Client: The target is the ParE toxin of a type II toxin-antitoxin system, parDE, from Methanosarcinales.

Target sequence: MYEIVFTRKASNSVKLFQKSHKEKLKETLIKLRENPFICPYKKINGETNIYRIRIGKYRVIYEVNNDRKRIVIVKIDKRNKVYEGW

Starting minibinder: MSELEELAAFLDEQGVELSDDEIRAILRAAEEIALDDFDDLDVDDEVSYNQVSGIVRNKRVDPDDPNRVSVEIGNPDDPDGPRLRLRFDNPQ

Modelled complex:
Amino acid sequence: MYEIVFTRKASNSVKLFQKSHKEKLKETLIKLRENPFICPYKKINGETNIYRIRIGKYRVIYEVNNDRKRIVIVKIDKRNKVYEGW
Amino acid sequence: MSELEELAAFLDEQGVELSDDEIRAILRAAEEIALDDFDDLDVDDEVSYNQVSGIVRNKRVDPDDPNRVSVEIGNPDDPDGPRLRLRFDNPQ
């Protein structure tokens, strides 16, 4: 299984989520721990091992490190905000 | 060529063997997910939808009906190969 780690930015974003969005995120992360590519995804252009999945109106950007069996949740935000800084 | 035949050819080129029922289920899921992502996709994006993976080669909105849209997915290793065209009615 992969270890899930949140960046500070991603963790702070989740604190603002409604309960239903937090529960859907939790369910999705359980799946990612077994298989980082189980959800439909888009690969982030210009980056290695960084991917985007969709949870409702939110986008989750994550990095996969296969050697360390680690998934870093980099950023979570709405579509028009999640790509800021890329 | 029907969407099922296009998906089957696309998967066969990639060496994926699935039953007809599995192919139909994958097509349905890929269509629903690609519609949800339509505004977020650009040509040349690398994508994967339930074992269907590739490069977005084209996005089209029907000029006579803006609710009818399509995405074409191709194999990055064979630009002239089979493409999967996912067609949607974009509900209000």
């Amino acid at each position: 299984m992969y270890e899930i780690v949140f960046t500070r930015k991603a963790s702070n974003s989740v604190k603002l989520f409604q309960k239903s969005h937090k529960e859907k995120l939790k369910e999705t992360l359980i799946k990612l721990r077994e298989n980082p590519f189980i959800c439909p995804y888009k690969k982030i252009n210009g980056e290695t091992n960084i991917y985007r999945i969709r949870i409702g109106k939110y986008r989750v950007i994550y990095e996969v490190n296969n050697d360390r069996k680690r998934i870093v949740i980099v950023k979570i935000d709405k579509r028009n905000k999640v790509y800021e800084g890329w | 060529m029907s969407e099922l035949e296009e998906l089957a050819a696309f998967l066969d080129e990639q060496g994926v063997e699935l039953s007809d029922d599995e192919i139909r289920a994958i097509l349905r899921a890929a269509e629903e997910i690609a519609l949800d992502d339509f505004d977020d996709l650009d040509v040349d994006d690398e994508v994967s939808y339930n074992q269907v993976s590739g490069i977005v080669r084209n996005k089209r909105v029907d000029p006579d009906d803006p609710n009818r849209v399509s995405v074409e997915i191709g194999n990055p290793d064979d630009p002239d190969g089979p493409r999967l065209r996912l067609r949607f009615d974009n509900p209000q």

Consultant: Every structure and outcome here is computed, and none comes from a binding measurement.

Client: The first candidate changes binder Leu41 to Asp. This loop leucine only grazes target Lys42. What happens?

Consultant: It is predicted to bind more weakly than the starting design, our reference. No reliable binding arrangement emerges. So faint a contact hardly explains that; perhaps the leucine supports the binder's own loop.

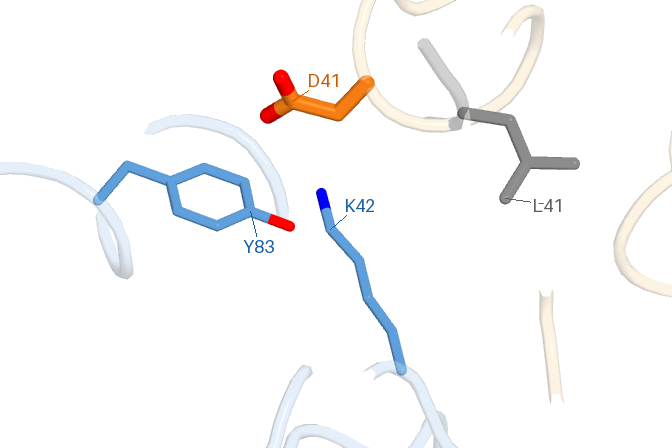
Leu41 to Asp near target Lys42 and Tyr83, with the old side chain gray, the new one orange and target residues blue. Here and below, any dashes link polar atoms that lie close in one sampled model; the discussion ignores those that don't recur across predictions.

Client: What about Asp37 to Tyr, Asp40 to Glu and Val47 to Ser? In the binder's second helix, Asp37 forms salt bridges with target Arg52 and Arg54. Asp40 pairs with target Arg52, Arg59 and Arg79 and hydrogen-bonds to Tyr83 and, through backbone, Lys42. Val47, in the first strand, rests against that lysine.

Consultant: Computed binding goes down, and the binder's placement becomes uncertain. Losing an acid that faces arginines may matter, but the substitutions cannot be separated.

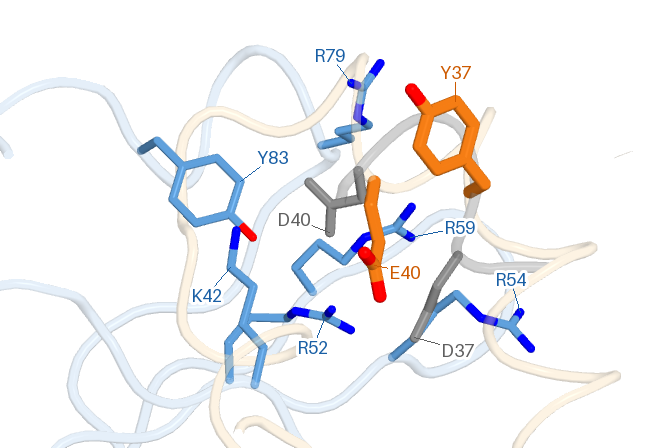
Asp40 to Glu and Asp37 to Tyr, overlaid on the reference pose, with target Lys42, Arg52, Arg54, Arg59, Arg79 and Tyr83.

Client: And Asp37 to Asn, Glu46 to Ala, Ser48 to Asp and Asn50 to Ser? Binder Glu46 and Ser48 lie against target Lys43 and Tyr41 respectively, pairing backbone to backbone. Asn50 has no lasting contact.

Consultant: The calculation disfavors this candidate and finds no dependable complex. Asparagine lacks the charge for salt bridges, and the strand substitutions might also disturb pairing.

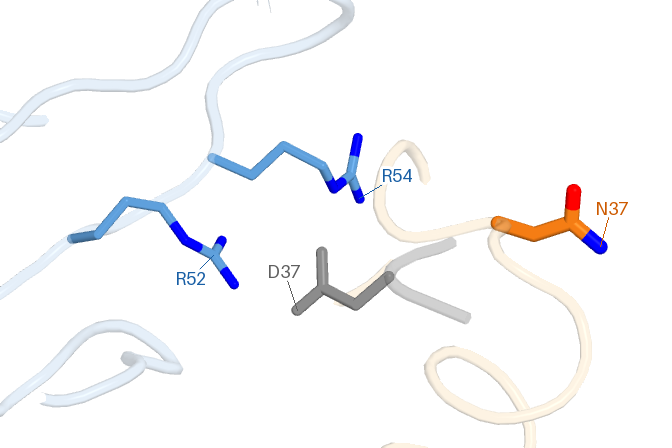
Asp37 to Asn beside target Arg52 and Arg54.

Client: Suppose we take Asp36 to Pro, Asp40 to Lys and Tyr49 to His. Binder Asp36 has a salt bridge to target Arg54, and Tyr49 leans on target Pro40.

Consultant: That is predicted to weaken binding, leaving the geometry unresolved. Proline can disrupt a helix and lysine brings positive charge toward arginines, so either could contribute.

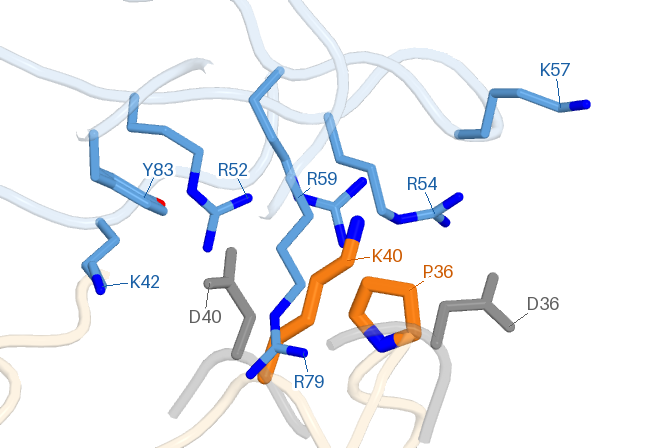
Asp40 to Lys and Asp36 to Pro, overlaid on the reference pose, with target Lys42, Arg52, Arg54, Lys57, Arg59, Arg79 and Tyr83.

Client: How about Ile33 to Arg, Asp39 to Tyr, Asp40 to Glu and Ser48 to Lys? Binder Ile33 sits against target Pro40, and Asp39 makes a backbone hydrogen bond with target Arg79.

Consultant: Weaker binding is predicted, with no trustworthy pose. The added positive charges probably suit this basic surface poorly, and arginine replaces a nonpolar partner for the proline.

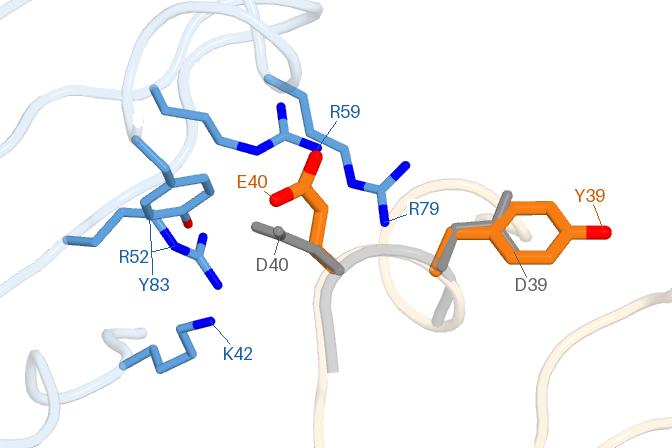
Asp40 to Glu and Asp39 to Tyr, overlaid on the reference pose, with target Lys42, Arg52, Arg59, Arg79 and Tyr83.

Client: What of Asp40 to Glu, Asp45 to Ser, Glu46 to Asp and Val47 to Ile? Binder Asp45 forms a salt bridge with target Lys42 and a hydrogen bond with target Asn45.

Consultant: Computed binding falls, and the contacts cannot be read reliably. Most of these substitutions look mild, but together they may unsettle the pairing strand.

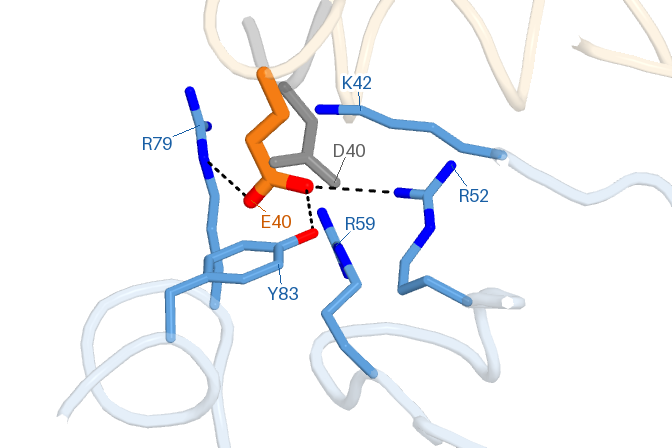
Asp40 to Glu among target Lys42, Arg52, Arg59, Arg79 and Tyr83.

Client: Consider Asp36 to Asn, Asp39 to Asn and Glu46 to Gln, which contact target Arg54, Arg79 and Lys43 respectively.

Consultant: This set is disfavored by the calculation, which settles on no clear arrangement. Amides keep roughly the same shapes but remove the charges, suggesting that electrostatic attraction matters.

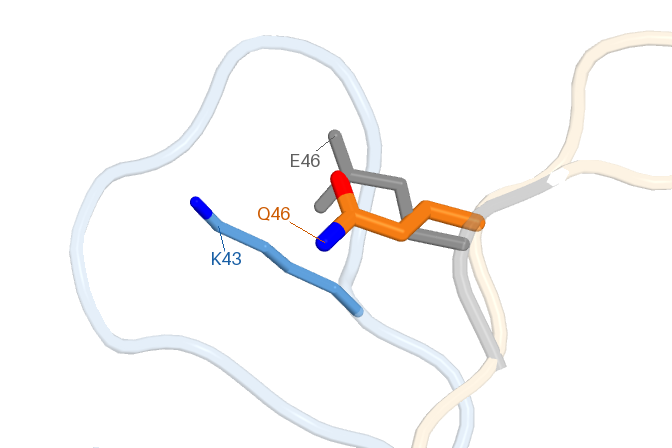
Glu46 to Gln beside target Lys43.

Client: And Asp36 to Tyr, Asp40 to Ala and Tyr49 to Arg? The acids face the target's arginines, and the tyrosine its Pro40.

Consultant: The candidate is predicted to bind more weakly, without a well-defined position. Removing acids while adding arginine plausibly reduces attraction, though no single substitution can be blamed.

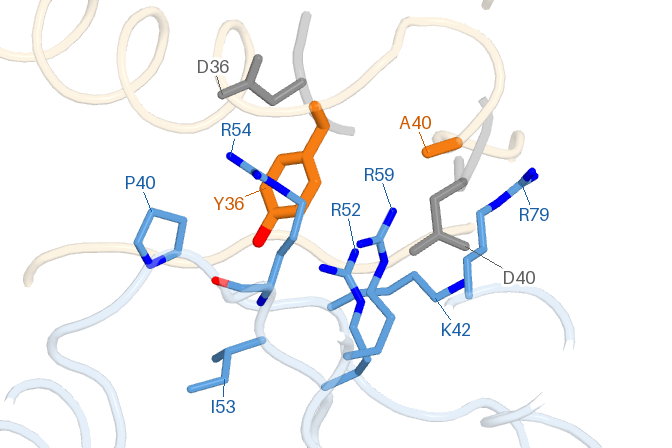
Asp40 to Ala and Asp36 to Tyr, overlaid on the reference pose, with target Pro40, Lys42, Arg52, Ile53, Arg54, Arg59 and Arg79.

Client: What does Asp37 to Ser do alone, at the site bridging target Arg52 and Arg54?

Consultant: Computed binding goes down, and no convincing complex forms. This isolates position 37. Serine, like the tyrosine and asparagine before it, is neutral, so the negative charge appears important.

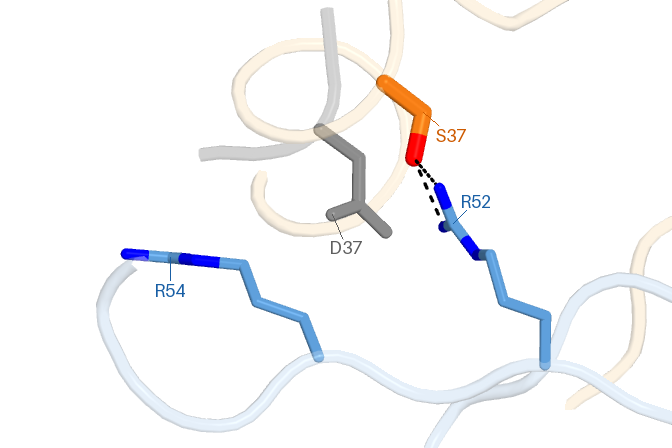
Asp37 to Ser beside target Arg52 and Arg54.

Client: Then Asp40 to Gln, Leu41 to Tyr, Asp45 to Asn and Glu46 to Asp? All lie by target Lys42 or Lys43.

Consultant: They are predicted to weaken binding, so the starting design remains the reference. The binder's location is again unclear. Lost charge or a bulkier loop residue could be responsible.

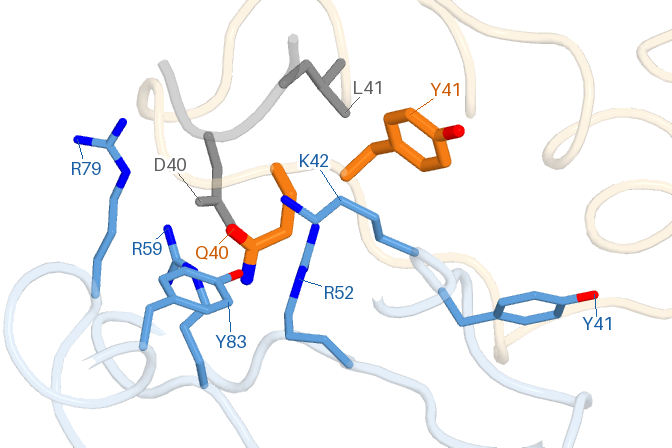
Asp40 to Gln and Leu41 to Tyr, overlaid on the reference pose, with target Tyr41, Lys42, Arg52, Arg59, Arg79 and Tyr83.

Client: What about Ser48 to Gly? The serine lies against target Tyr41 and pairs with its backbone.

Consultant: It is predicted to bind far more tightly and becomes the reference. The backbone hydrogen bond survives, while the packing against Tyr41 goes. Binder Ala29 now reaches target Pro40, Tyr49 meets target Ile38, and Asp37 gains a salt bridge to target Arg59. Glycine usually suits strands poorly, but here removing the side chain may let the binder settle closer.

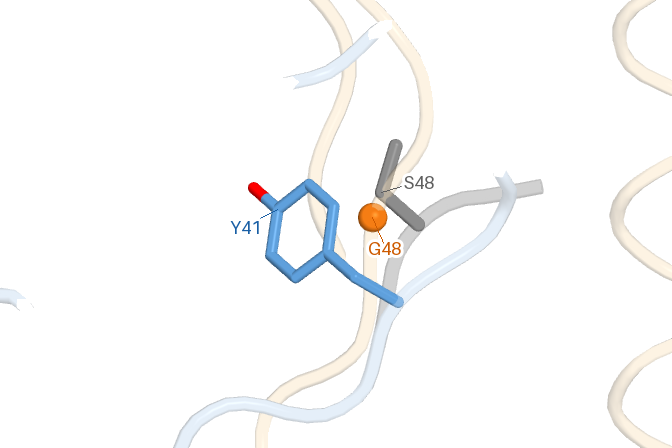
Ser48 to Gly beside target Tyr41.

Client: From there, how do Glu32 to Val, Asp44 to Asn and Gly48 to Glu fare? Binder Glu32 has a salt bridge with target Arg54, Asp44 brushes target Asn45, and Gly48 pairs with target Tyr41.

Consultant: Computed binding drops sharply, and no credible pose remains. Glutamate may crowd Tyr41, and valine cannot keep the salt bridge. Their shares are unknown.

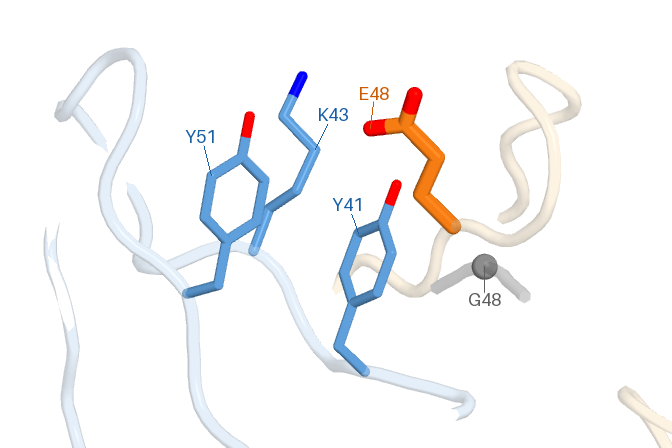
Gly48 to Glu near target Tyr41, Lys43 and Tyr51.

Client: And Asp40 to Glu, Gly48 to Ser, Ser53 to Asn and Arg60 to Tyr? Binder Asp40 now contacts target Lys42, Arg59 and Arg79. In the second strand, Ser53 skims target Tyr41, while Arg60 has no steady partner.

Consultant: The calculation disfavors it. Glu40 keeps those partners and adds target Arg52 and Tyr83, while Asn53 and Tyr60 make no lasting contact. Ser48 presses on Tyr41 again, and the contacts gained with glycine disappear. That points toward the serine, without isolating it, and shows that added salt bridges need not improve predicted binding.

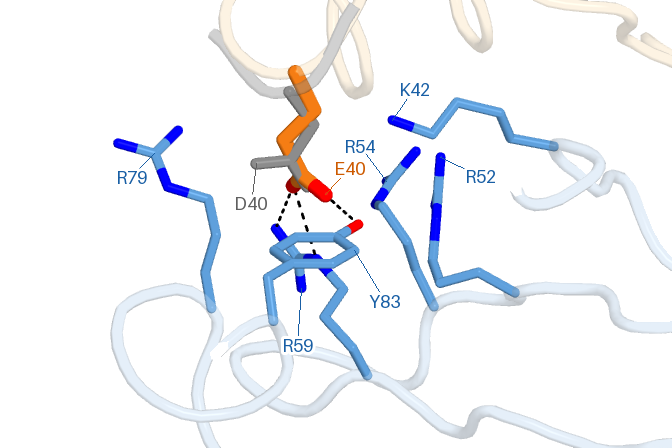
Asp40 to Glu among target Lys42, Arg52, Arg54, Arg59, Arg79 and Tyr83.

Client: What about Glu31 to Arg, Leu35 to Glu, Asp40 to Met and Asp45 to Asn? The first two helix positions have no regular target contact. Asp40 has a salt bridge to target Arg59, and Asp45 to target Lys42.

Consultant: This candidate is predicted to bind more tightly and takes over as the reference. Binder Met40 rests on target Tyr83, Asn45 only brushes target Lys42 and Asn45, and positions 31 and 35 still lack contacts. Binder Asp36 leaves target Arg54 for salt bridges with Arg52 and Arg59 and a backbone hydrogen bond to Arg79, while Asp37 loses Arg59. Asp36 seems to inherit Asp40's role as methionine adds nonpolar contact, but the credit belongs to the set.

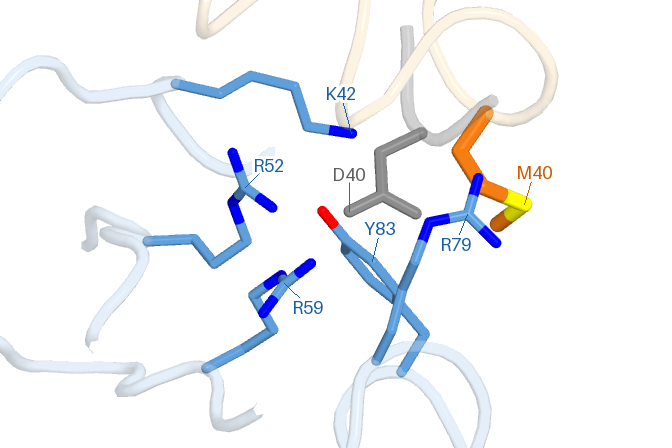
Asp40 to Met among target Lys42, Arg52, Arg59, Arg79 and Tyr83.

Client: How does Ser53 to Arg do? That serine just touches target Tyr41.

Consultant: It is predicted to weaken binding greatly, and the pose becomes unreliable. A long, positive side chain may crowd Tyr41 or be repelled by the basic surface.

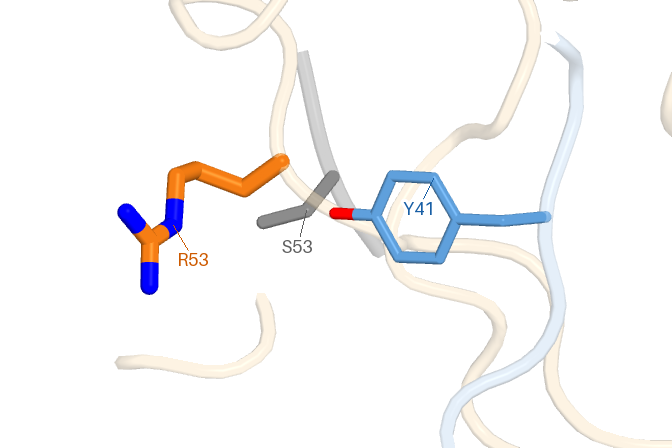
Ser53 to Arg, overlaid on the reference pose, beside target Tyr41.

Client: And Leu4 to Tyr in the first helix, Ile26 to Val in the second and Asp44 to Gly in the first strand? None now touches the target consistently.

Consultant: Computed binding goes up, so these are carried forward. Tyr4 and Val26 still make no steady contact, and Gly44 grazes target Asn45. Binder Asn45 gains a hydrogen bond to that same asparagine, while Tyr49 loses contact with target Cys39. These small shifts do not clearly explain the gain.

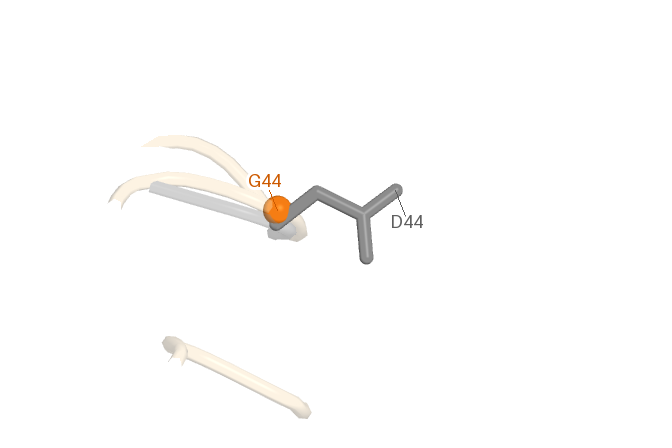
Asp44 to Gly, with no target residue close enough to be drawn.

Client: Which design is best overall?

Consultant: That last candidate, which is predicted to bind far more tightly than the start and has a confidently modelled interface. It combines Ser48 to Gly with the Met40 and Gly44 sets.

Final sequence: MSEYEELAAFLDEQGVELSDDEIRAVLRAAREIAEDDFDMLDVGNEVGYNQVSGIVRNKRVDPDDPNRVSVEIGNPDDPDGPRLRLRFDNPQ

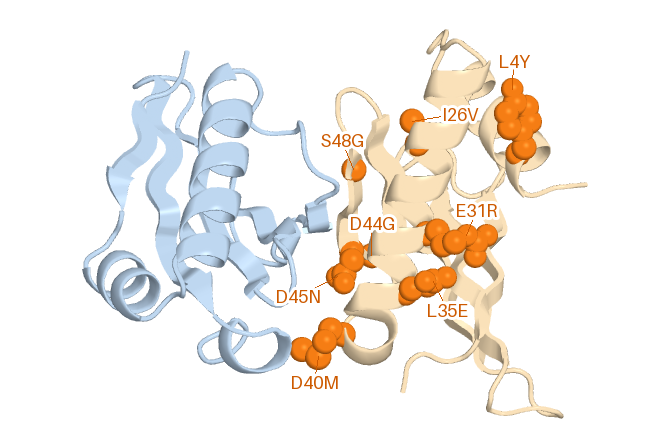
The final complex, with the target pale blue, the binder pale orange and side chains that differ from the start as orange spheres.

Client: So what does this target want from a binder?

Consultant: The predictions favor an acidic helix facing its basic patch. Binder Glu32 pairs with target Arg54, Asp36 with Arg52 and Arg59, Asp37 with Lys42 and Arg52, and Asp39 with Arg79. Only Asp37 is tested alone. Position 40 can be methionine against target Tyr83, at least with its accompanying substitutions.

They also favor nonpolar contacts: binder Ala29, Ile33 and Tyr49 around target Pro40, and Leu41 and Val47 against target Lys42. The backbones of binder Glu46, Gly48 and Asn50 pair with target Lys43, Tyr41 and Phe37, and glycine at 48 gives the clearest predicted gain.

Avoid neutralizing Asp37, placing aspartate at 41 or putting arginine at 53. Larger residues at 48 and broad removal of the acids also look unfavorable, though that evidence comes mostly from combined substitutions.